# Side-chain preferences of a minibinder against a SnoaL-like protein

A lysine projects from an otherwise largely nonpolar helical patch on the target, a bacterial SnoaL-like domain-containing protein. This patch and a neighboring loop formed much of the site for an 80-residue helical minibinder. All structures and binding changes were computed, and none was checked by experiment.

Target sequence: MHSNAQTLQRFYTAFAQLDHATMAACYAPDATFDDEAFSLKGRDQIGGMWRMLCTSTQKPGAAEHWKLDFSGIEADDRQGKAHWEAHYLFSATGRKVHNIIDGTFTFTPDGLIATHRDRFNFWRWAQQALGAPGLLLGWSPSLKRKVRSTAAGNLKKFLAQG

Starting binder sequence: MSEESRRLLLEVIELFEEMIEAREDGDVERFRELYRRFDEKAEELKAVARSDGDVIPLVEILEYALVVVIIEYEFELLQR

The two are predicted to dock like this:
């Protein structure tokens, strides 16, 4: 197994255990992350995002719903990919989410994640998290933009507090 | 609009306002119950309002506004 594939294995094993510090250590200092909710630059922002999600998930009522499965890890000297799936509780609605995500990566010569992109079906996620309104509105670019701006604002606030 | 549509629309608006209050109070269980009731009532209103063409866009605006509130509340809950 290529050393970059071993890094991805360590990343997802840590994520399954909600070990955000080990996840953050996998990134280069100037790494970038992009998915349907976030566009982030720098290990500090990316690590902060994972810390926010992991610490919230560790709370009573949320922790018992958490499960992460991963597969299909492949990598070479420059790029990699992984398939992963998360089960968790969407707290505002009390609905259970099973999100299905494909990750793509590039690496520094030193074996750290340089770029990380996750993609999932936003419509499917919205239907699970929100129910019928999510089914109807999950196609909306304006809803996706609002999710992204809200996520960015909340993460910025979270990072400013520590 | 018909009297029935007007009555149902007012009920939907009241549920929306109660959800804002539940969020402000930090009462996630009440917020979840109110959301379930809102969803049921909004579907009832849309069924009644199919002959009242002006009402459907109003319900859709309220549904969009509610989804925004739900997303904001979720991120608040992540921080708590």
């Amino acid at each position: 197994m290529h050393s970059n594939a071993q890094t991805l294995q360590r990343f997802y094993t840590a994520f399954a255990q909600l070990d955000h510090a080990t996840m953050a250590a996998c990134y280069a200092p100037d790494a970038t992350f992009d998915d349907e909710a976030f566009s982030l630059k720098g290990r500090d922002q990316i690590g902060g995002m994972w810390r926010m999600l992991c610490t919230s998930t560790q709370k009573p009522g949320a922790a018992e719903h958490w499960k992460l499965d991963f597969s299909g890890i492949e990598a070479d000297d420059r790029q990699g990919k992984a398939h992963w799936e998360a089960h968790y509780l969407f707290s505002a609605t009390g609905r259970k989410v099973h999100n299905i995500i494909d990750g793509t990566f590039t690496f520094t010569p030193d074996g750290l994640i340089a770029t990380h992109r996750d993609r999932f079906n936003f419509w499917r996620w919205a239907q699970q998290a929100l129910g019928a309104p999510g089914l109807l509105l999950g196609w909306s670019p304006s809803l996706k933009r609002k999710v992204r701006s809200t996520a960015a604002g909340n993460l910025k606030k979270f990072l400013a507090q520590g | 609009m018909s009297e029935e549509s007007r009555r149902l629309l007012l009920e939907v608006i009241e549920l929306f306002e109660e959800m804002i209050e539940a969020r402000e109070d930090g009462d996630v269980e009440r917020f979840r119950e109110l959301y379930r009731r809102f969803d049921e009532k909004a579907e009832e209103l849309k069924a009644v309002a199919r002959s009242d063409g002006d009402v459907i866009p109003l319900v859709e605006i309220l549904e969009y506004a509610l989804v925004v509130v739900i997303i904001e509340y979720e991120f608040e809950l992540l921080q708590r």

The binder's second helix lay against the target loop around Ala92, while its third ran past target Leu137, Lys146 and Asn154. Each trial mutated the working design, meaning the best binder so far, and was compared with it.

## The loop and the helical patch

Trial 1 made Arg32→Gln + Ile71→Gln. Arg32 had hydrogen-bonded to the backbone of target Ser91 and lain against Thr93 and Gly94, while Ile71 touched target Val147 and Thr150. Following these mutations, predicted binding was greatly reduced. No reliable complex emerged, possibly because glutamine lacked arginine's reach or was too polar to replace isoleucine.

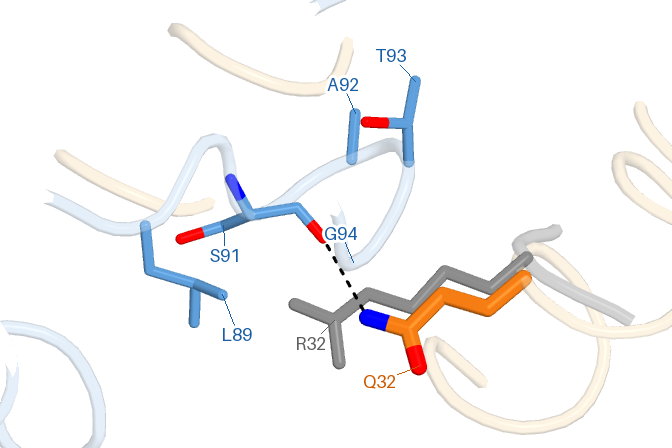
Arg32→Gln near target Ser91, Thr93 and Gly94, with the old side chain gray, the new one orange and target residues blue. In every panel, a dashed line is a polar contact in that particular model; the text follows the consensus of the predictions, so the two can differ.

Trial 2 introduced Tyr64→Trp + Gln79→Ala. Tyr64 had contacted target Leu137 and Leu143 and hydrogen-bonded to Ser142, and Gln79 had bonded to the backbone of target Asn154. The variant was expected to bind more tightly and became the working design. Trp64 rested on target Leu137, Ser142 and Leu143, and Ala79 on Asn154. The broader ring may have covered the leucines well enough to offset the lost hydrogen bonds.

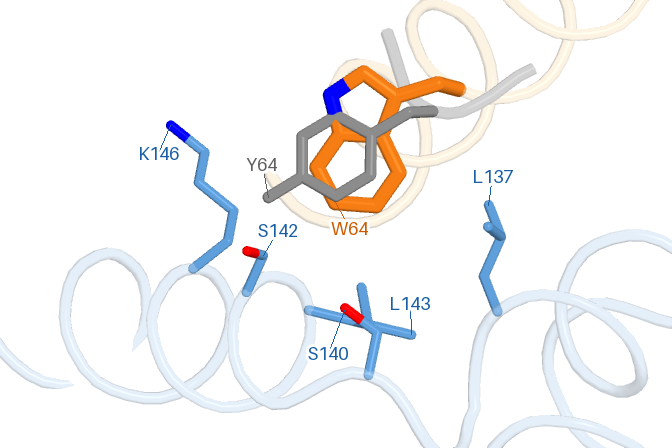
Tyr64→Trp among target Leu137, Ser142, Leu143 and Lys146.

Trial 3 combined Arg32→Tyr + Glu76→Asp. Arg32 had bonded to the target loop at Ser91, whereas Glu76 only grazed target Asn154. Computationally, this binder compared very unfavorably with the working design. Its placement was uncertain. Since Glu76 made so little contact, exchanging a flexible arginine for a rigid ring seemed the likelier cause.

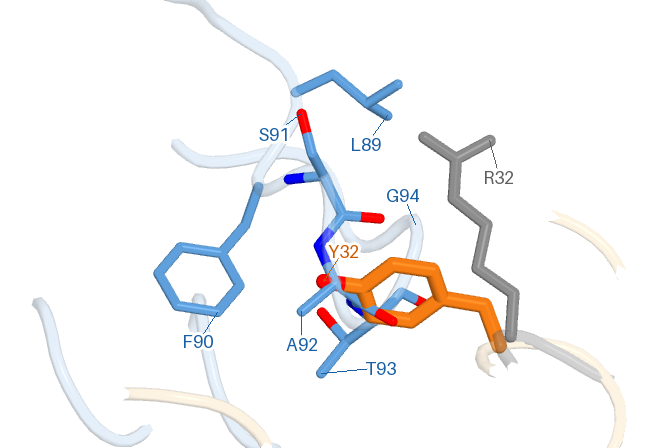
Arg32→Tyr, overlaid on the earlier design's pose, beside target Leu89 to Gly94.

## The third helix and its neighbors

Trial 4 paired Glu72→Arg + Leu78→Val. Glu72 had formed a salt bridge with target Lys146, and Leu78 had touched target Leu53. With these mutations, binding was judged likely to be much poorer. No dependable pose was found. Arginine would have set a positive charge against the lysine, and valine may have been too short.

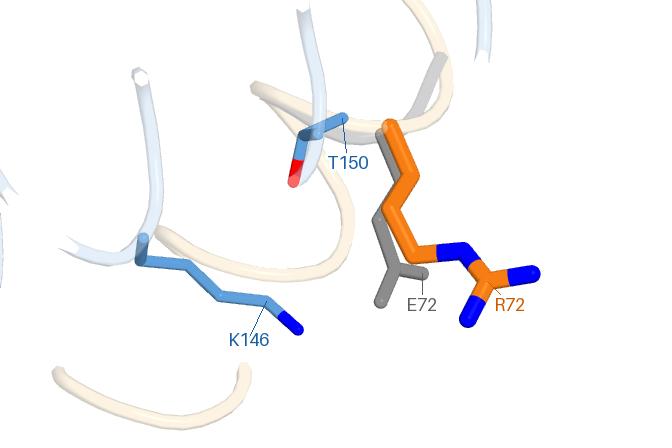
Glu72→Arg near target Lys146 and Thr150.

Trial 5 made Tyr73→Phe + Leu78→Ile, at residues that had contacted target Ala92 and Leu53, respectively. In silico, the pair raised affinity, and both mutations were carried forward. Phe73 stayed on Ala92, suggesting that the hydroxyl was dispensable. Ile78 instead met target Met52 and Ser56, and binder Val67 gained target Pro133. Isoleucine's branching may have fitted better, although neither mutation was tested alone.

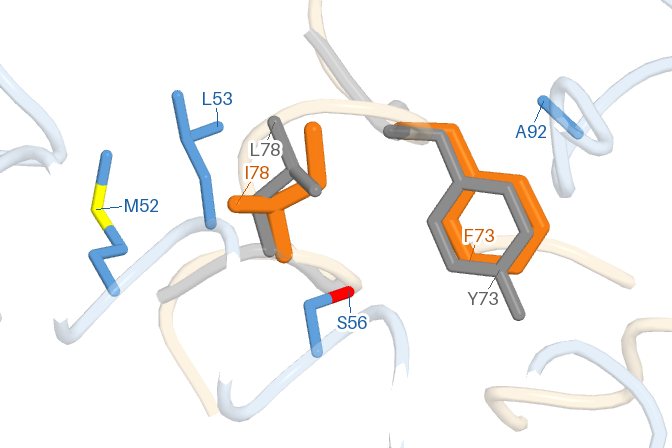
Leu78→Ile and Tyr73→Phe with target Met52, Leu53, Ser56 and Ala92.

Trial 6 tested Tyr35→Trp + Phe75→Met. Tyr35 had touched target Thr93 and Arg95 and hydrogen-bonded to the Leu130 backbone, while Phe75 covered target Val147, Thr150, Ala151 and Asn154. Following the change, modelled binding fell sharply. Trp35 touched Thr93 and Leu130 without the hydrogen bond, and Met75 no longer reached Val147. Both the tyrosine hydroxyl and the flat phenyl ring may have mattered.

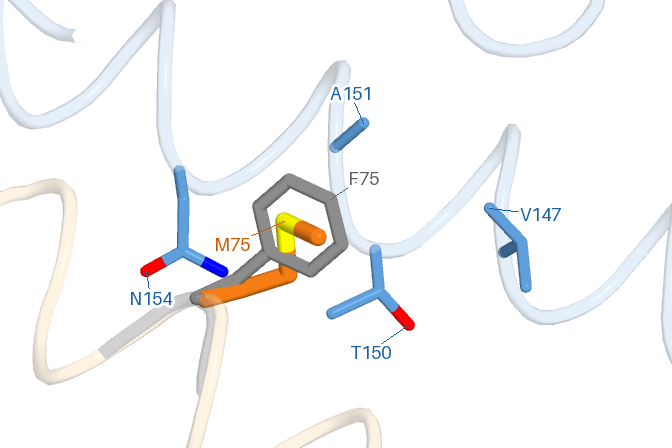
Phe75→Met against target Val147, Thr150, Ala151 and Asn154.

Trial 7 introduced Glu63→Ile + Arg80→Gln. Glu63 had only brushed target Leu136 and Leu137, and the Arg80 backbone had hydrogen-bonded to target Lys59. The variant was predicted to bind more tightly and became the working design. Ile63 settled on Leu137, and Gln80 kept the backbone bond. Binder Tyr35 and Phe38 gained target Leu130 and Pro133, respectively, and binder Asp39 bonded to the target Ala132 backbone, although binder Val67 lost contacts. A nonpolar side chain plausibly suited the leucines, and removing a positive charge near Lys59 may also have helped.

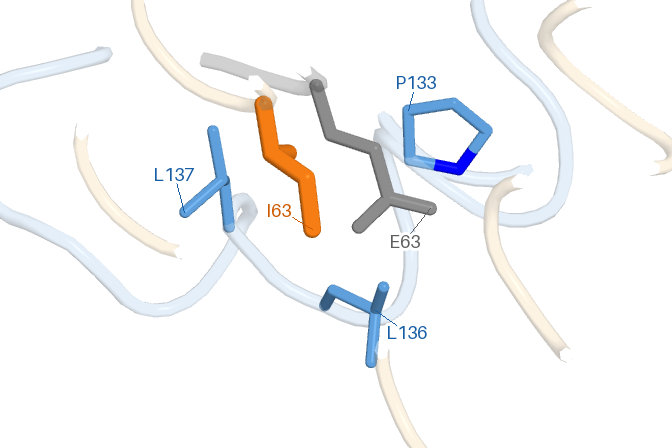
Glu63→Ile beside target Pro133, Leu136 and Leu137.

## Around target Ala92

Trial 8 combined Phe31→His + Arg37→Gln. Phe31 had rested on target Ala92, and Arg37 had no lasting target contact. Computationally, the binder compared unfavorably with the working design. His31 kept the contact and added a hydrogen bond to the Ala92 backbone, while Gln37 remained uninvolved. That bond may not have repaid the cost of shielding a more polar ring from water.

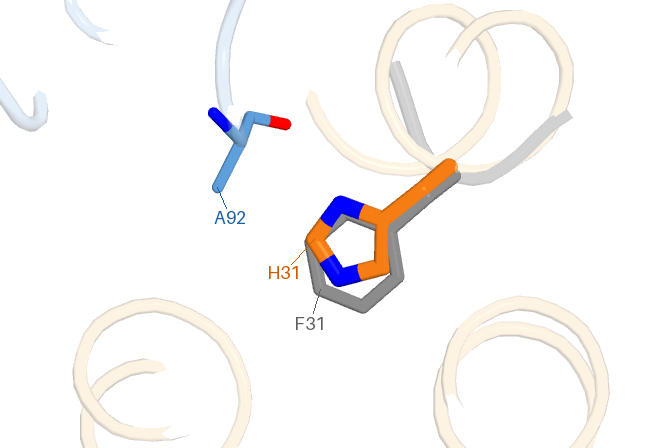
Phe31→His next to target Ala92.

Trial 9 made Phe31→His + Glu72→Asp, at the contact with target Ala92 and the salt bridge to target Lys146. Binding was estimated to be far poorer. His31 behaved as before, and Asp72 retained the salt bridge but no longer lay against the lysine. The steeper decline than in trial 8 suggested that glutamate's length mattered along with its charge.

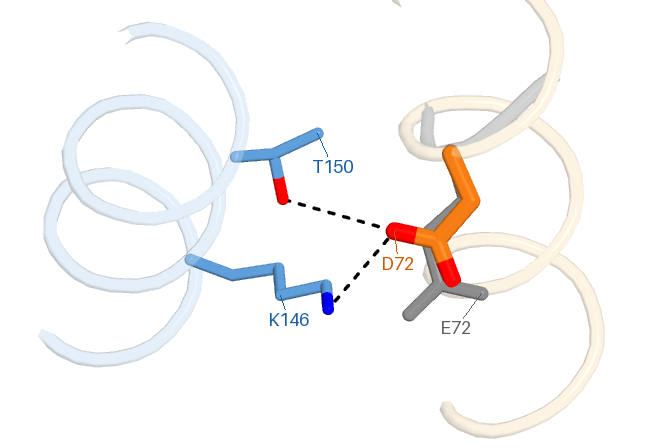
Glu72→Asp near target Lys146 and Thr150.

Trial 10 paired Phe31→His + Glu60→Phe. Phe31 had touched target Ala92, whereas Glu60 had no stable partner on the target. In silico, the pair lowered affinity. His31 again bonded to Ala92, Phe60 reached target Leu136, and binder Asp39 gained a salt bridge to target Arg95, while several other contacts lapsed. The additions apparently did not compensate for the histidine.

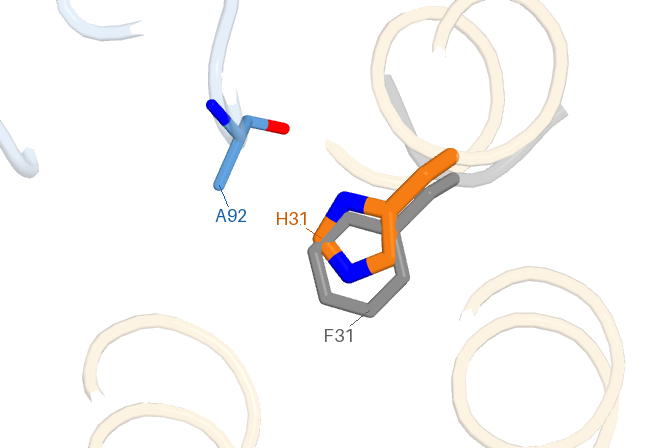
Phe31→His beside target Ala92.

Trial 11 tested Glu21→Gln + Phe31→His. Glu21, on the first helix, had made no persistent target contact, while Phe31 lay on target Ala92. Following these mutations, predicted binding was reduced. Gln21 stayed out of the interface, and His31 repeated its backbone bond. Histidine was common to this run of declines and was the most plausible cause.

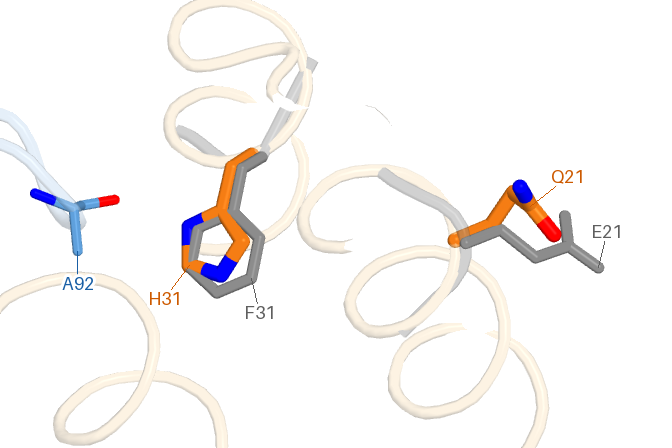
Phe31→His and Glu21→Gln, with target Ala92.

## The loop backbone and the interface margins

Trial 12 introduced Asp39→Asn + Glu74→Asp. Asp39 had bonded to the backbone of target Ala132. Glu74 had lain against target Phe90 and Ser91 and bonded to the Ser91 and Ala92 backbone. The variant was expected to bind less tightly. Asp74 preserved those bonds, but Asn39 merely touched target Pro133, which binder Phe38 and Ala42 no longer contacted. The lost Ala132 bond or the shorter reach at position 74 could have been responsible.

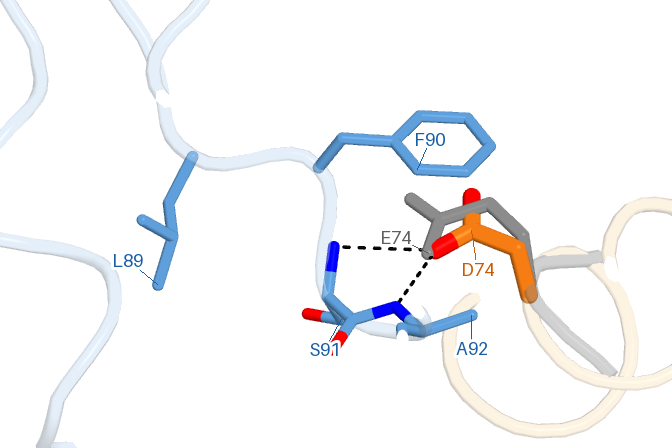
Glu74→Asp beside target Leu89, Phe90, Ser91 and Ala92.

Trial 13 combined Ser51→Asn + Glu60→Phe, at positions that had lacked any consistent target contact. Computationally, this binder performed comparably to the working design, which was retained. Asn51 made no lasting contact, and Phe60 touched target Leu137. Extra nonpolar surface at this margin seemed to add little.

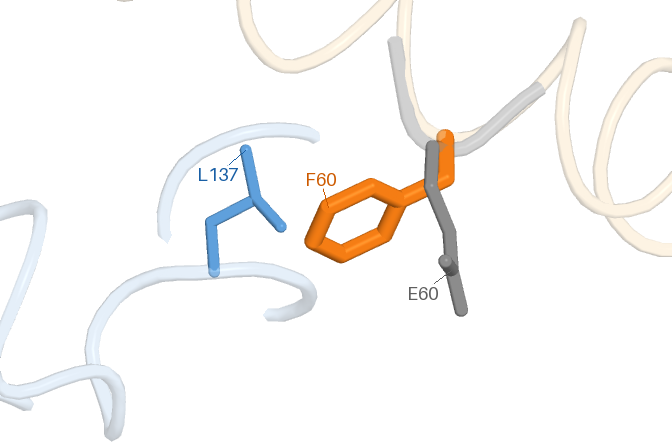
Glu60→Phe near target Leu137.

Trial 14 made Phe75→Met + Leu77→Glu. Phe75 had spanned the target helix from Val147 to Asn154, and Leu77 had touched target Ser91 while its backbone bonded to Lys59. Binding was judged likely to be much poorer. Met75 again missed Val147, and Glu77 kept the backbone bond but left Ser91. Together with trial 6, this pointed to a preference for the phenyl ring, although losing the leucine may have contributed.

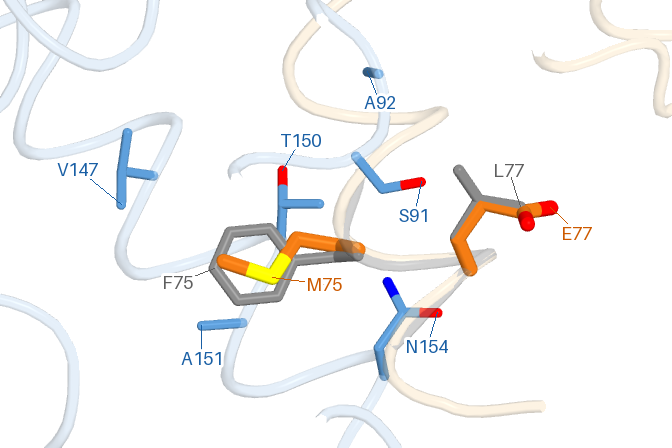
Phe75→Met and Leu77→Glu with target Ser91, Ala92, Val147, Thr150, Ala151 and Asn154.

## Aromatic contacts and nearby polar residues

Trial 15 paired Arg32→Lys + Trp64→Tyr. Arg32 had bonded to the backbone of target Ser91, and Trp64 by then contacted target Ser142, Leu143 and Lys146. In silico, the pair lowered affinity. Lys32 touched only target Thr93, so positive charge alone did not preserve the bond. Tyr64 recovered its hydrogen bonds to Ser142 and touched Leu137, but left Lys146. As in trial 2, the result was consistent with ring area outweighing those bonds.

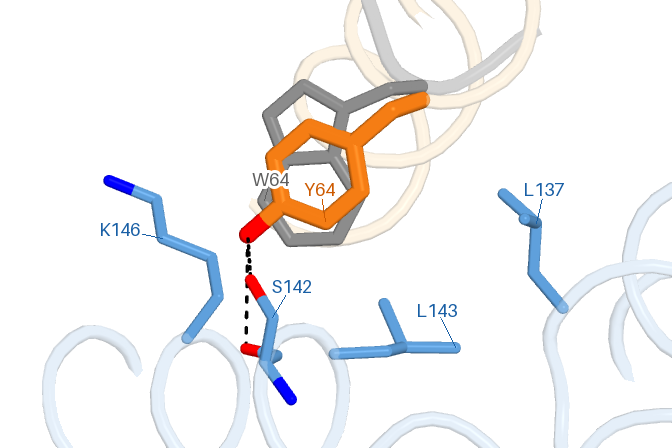
Trp64→Tyr among target Leu137, Ser142, Leu143 and Lys146.

Trial 16 tested Val28→Ala + Phe38→Leu. Val28 had skimmed target Ser91, and Phe38 had rested on target Pro133. Following the change, modelled binding was reduced. Neither smaller residue held a target contact, although binder Leu66 and Val67 now met Pro133. Aromatic rings stack well on proline, and these aliphatic contacts may have been weaker substitutes.

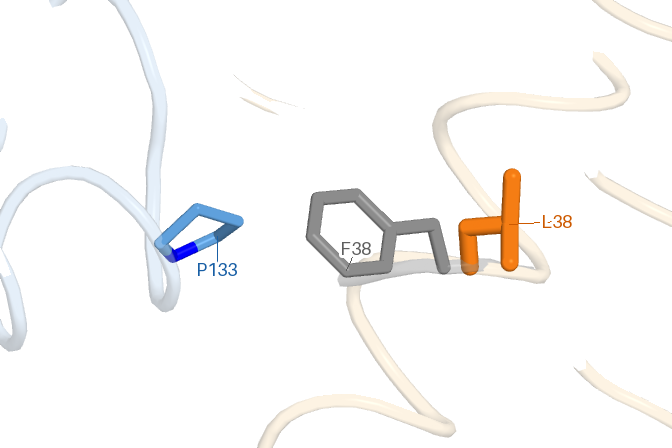
Phe38→Leu near target Pro133.

Trial 17 introduced Phe75→Glu + Ile78→Thr. Phe75 had covered the target surface around Val147 and Ala151, and Ile78 had touched target Met52 and Ser56. The variant was predicted to bind far less tightly. It could not be placed with confidence, probably because polar groups had replaced side chains that covered partly nonpolar surfaces.

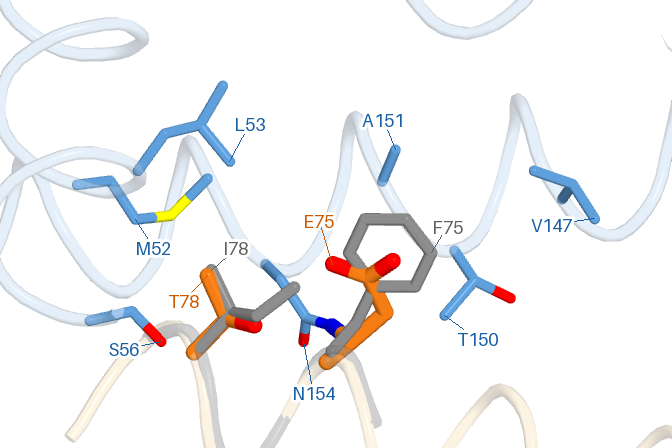
Phe75→Glu and Ile78→Thr with target Met52, Leu53, Ser56, Val147, Thr150, Ala151 and Asn154.

Trial 18 combined Tyr35→Asp + Glu74→Val. Tyr35 had hydrogen-bonded to the target backbone at Leu130, and Glu74 at Ser91 and Ala92. Computationally, this binder compared very unfavorably with the working design. No credible complex was obtained. Aspartate was probably too short to replace tyrosine, and valine's side chain cannot form hydrogen bonds.

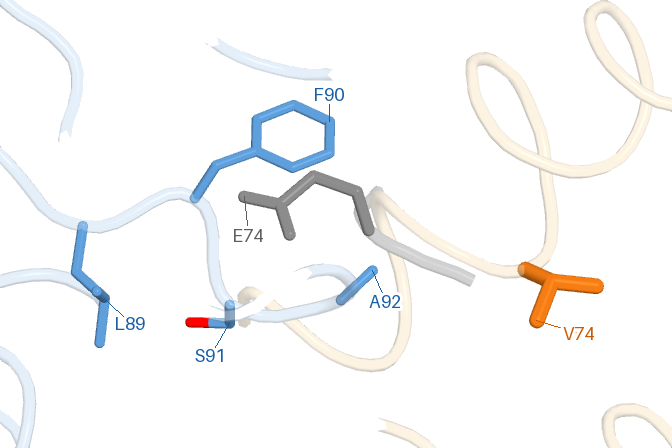
Glu74→Val, overlaid on the earlier design's pose, beside target Leu89, Phe90, Ser91 and Ala92.

## What the target wants from a binder

The best design came from trial 7 and carried Glu63→Ile + Tyr64→Trp + Tyr73→Phe + Leu78→Ile + Gln79→Ala + Arg80→Gln. It was predicted to bind far better than the starting design, with a confidently modelled interface.

Final binder sequence: MSEESRRLLLEVIELFEEMIEAREDGDVERFRELYRRFDEKAEELKAVARSDGDVIPLVEILIWALVVVIIEFEFELIAQ

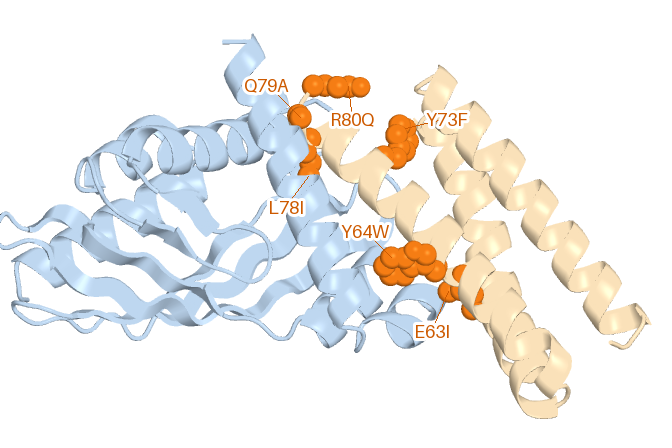
The final complex, with the target pale blue, the binder pale orange and side chains that differ from the start as orange spheres.

Because mutations came in pairs, individual preferences remained inferences. On the target's helices, the predictions favored nonpolar coverage: binder Ile63 on Leu137, Trp64 on Leu143, Phe38 on Pro133, Ile71 and Phe75 around Val147, and Ile78 on Met52. At target Ala92, they favored the phenyl rings of binder Phe31 and Phe73.

The favored polar residues were those able to reach specific partners. Binder Arg32 and Glu74 bonded to the target loop backbone, Tyr35 and Asp39 bonded to the backbone of target Leu130 and Ala132, and Glu72 paired with target Lys146. The predictions argued against shortening these side chains, reversing the charge at binder position 72, replacing Phe75 with methionine, or putting polar groups at nonpolar contacts, even where they added a hydrogen bond.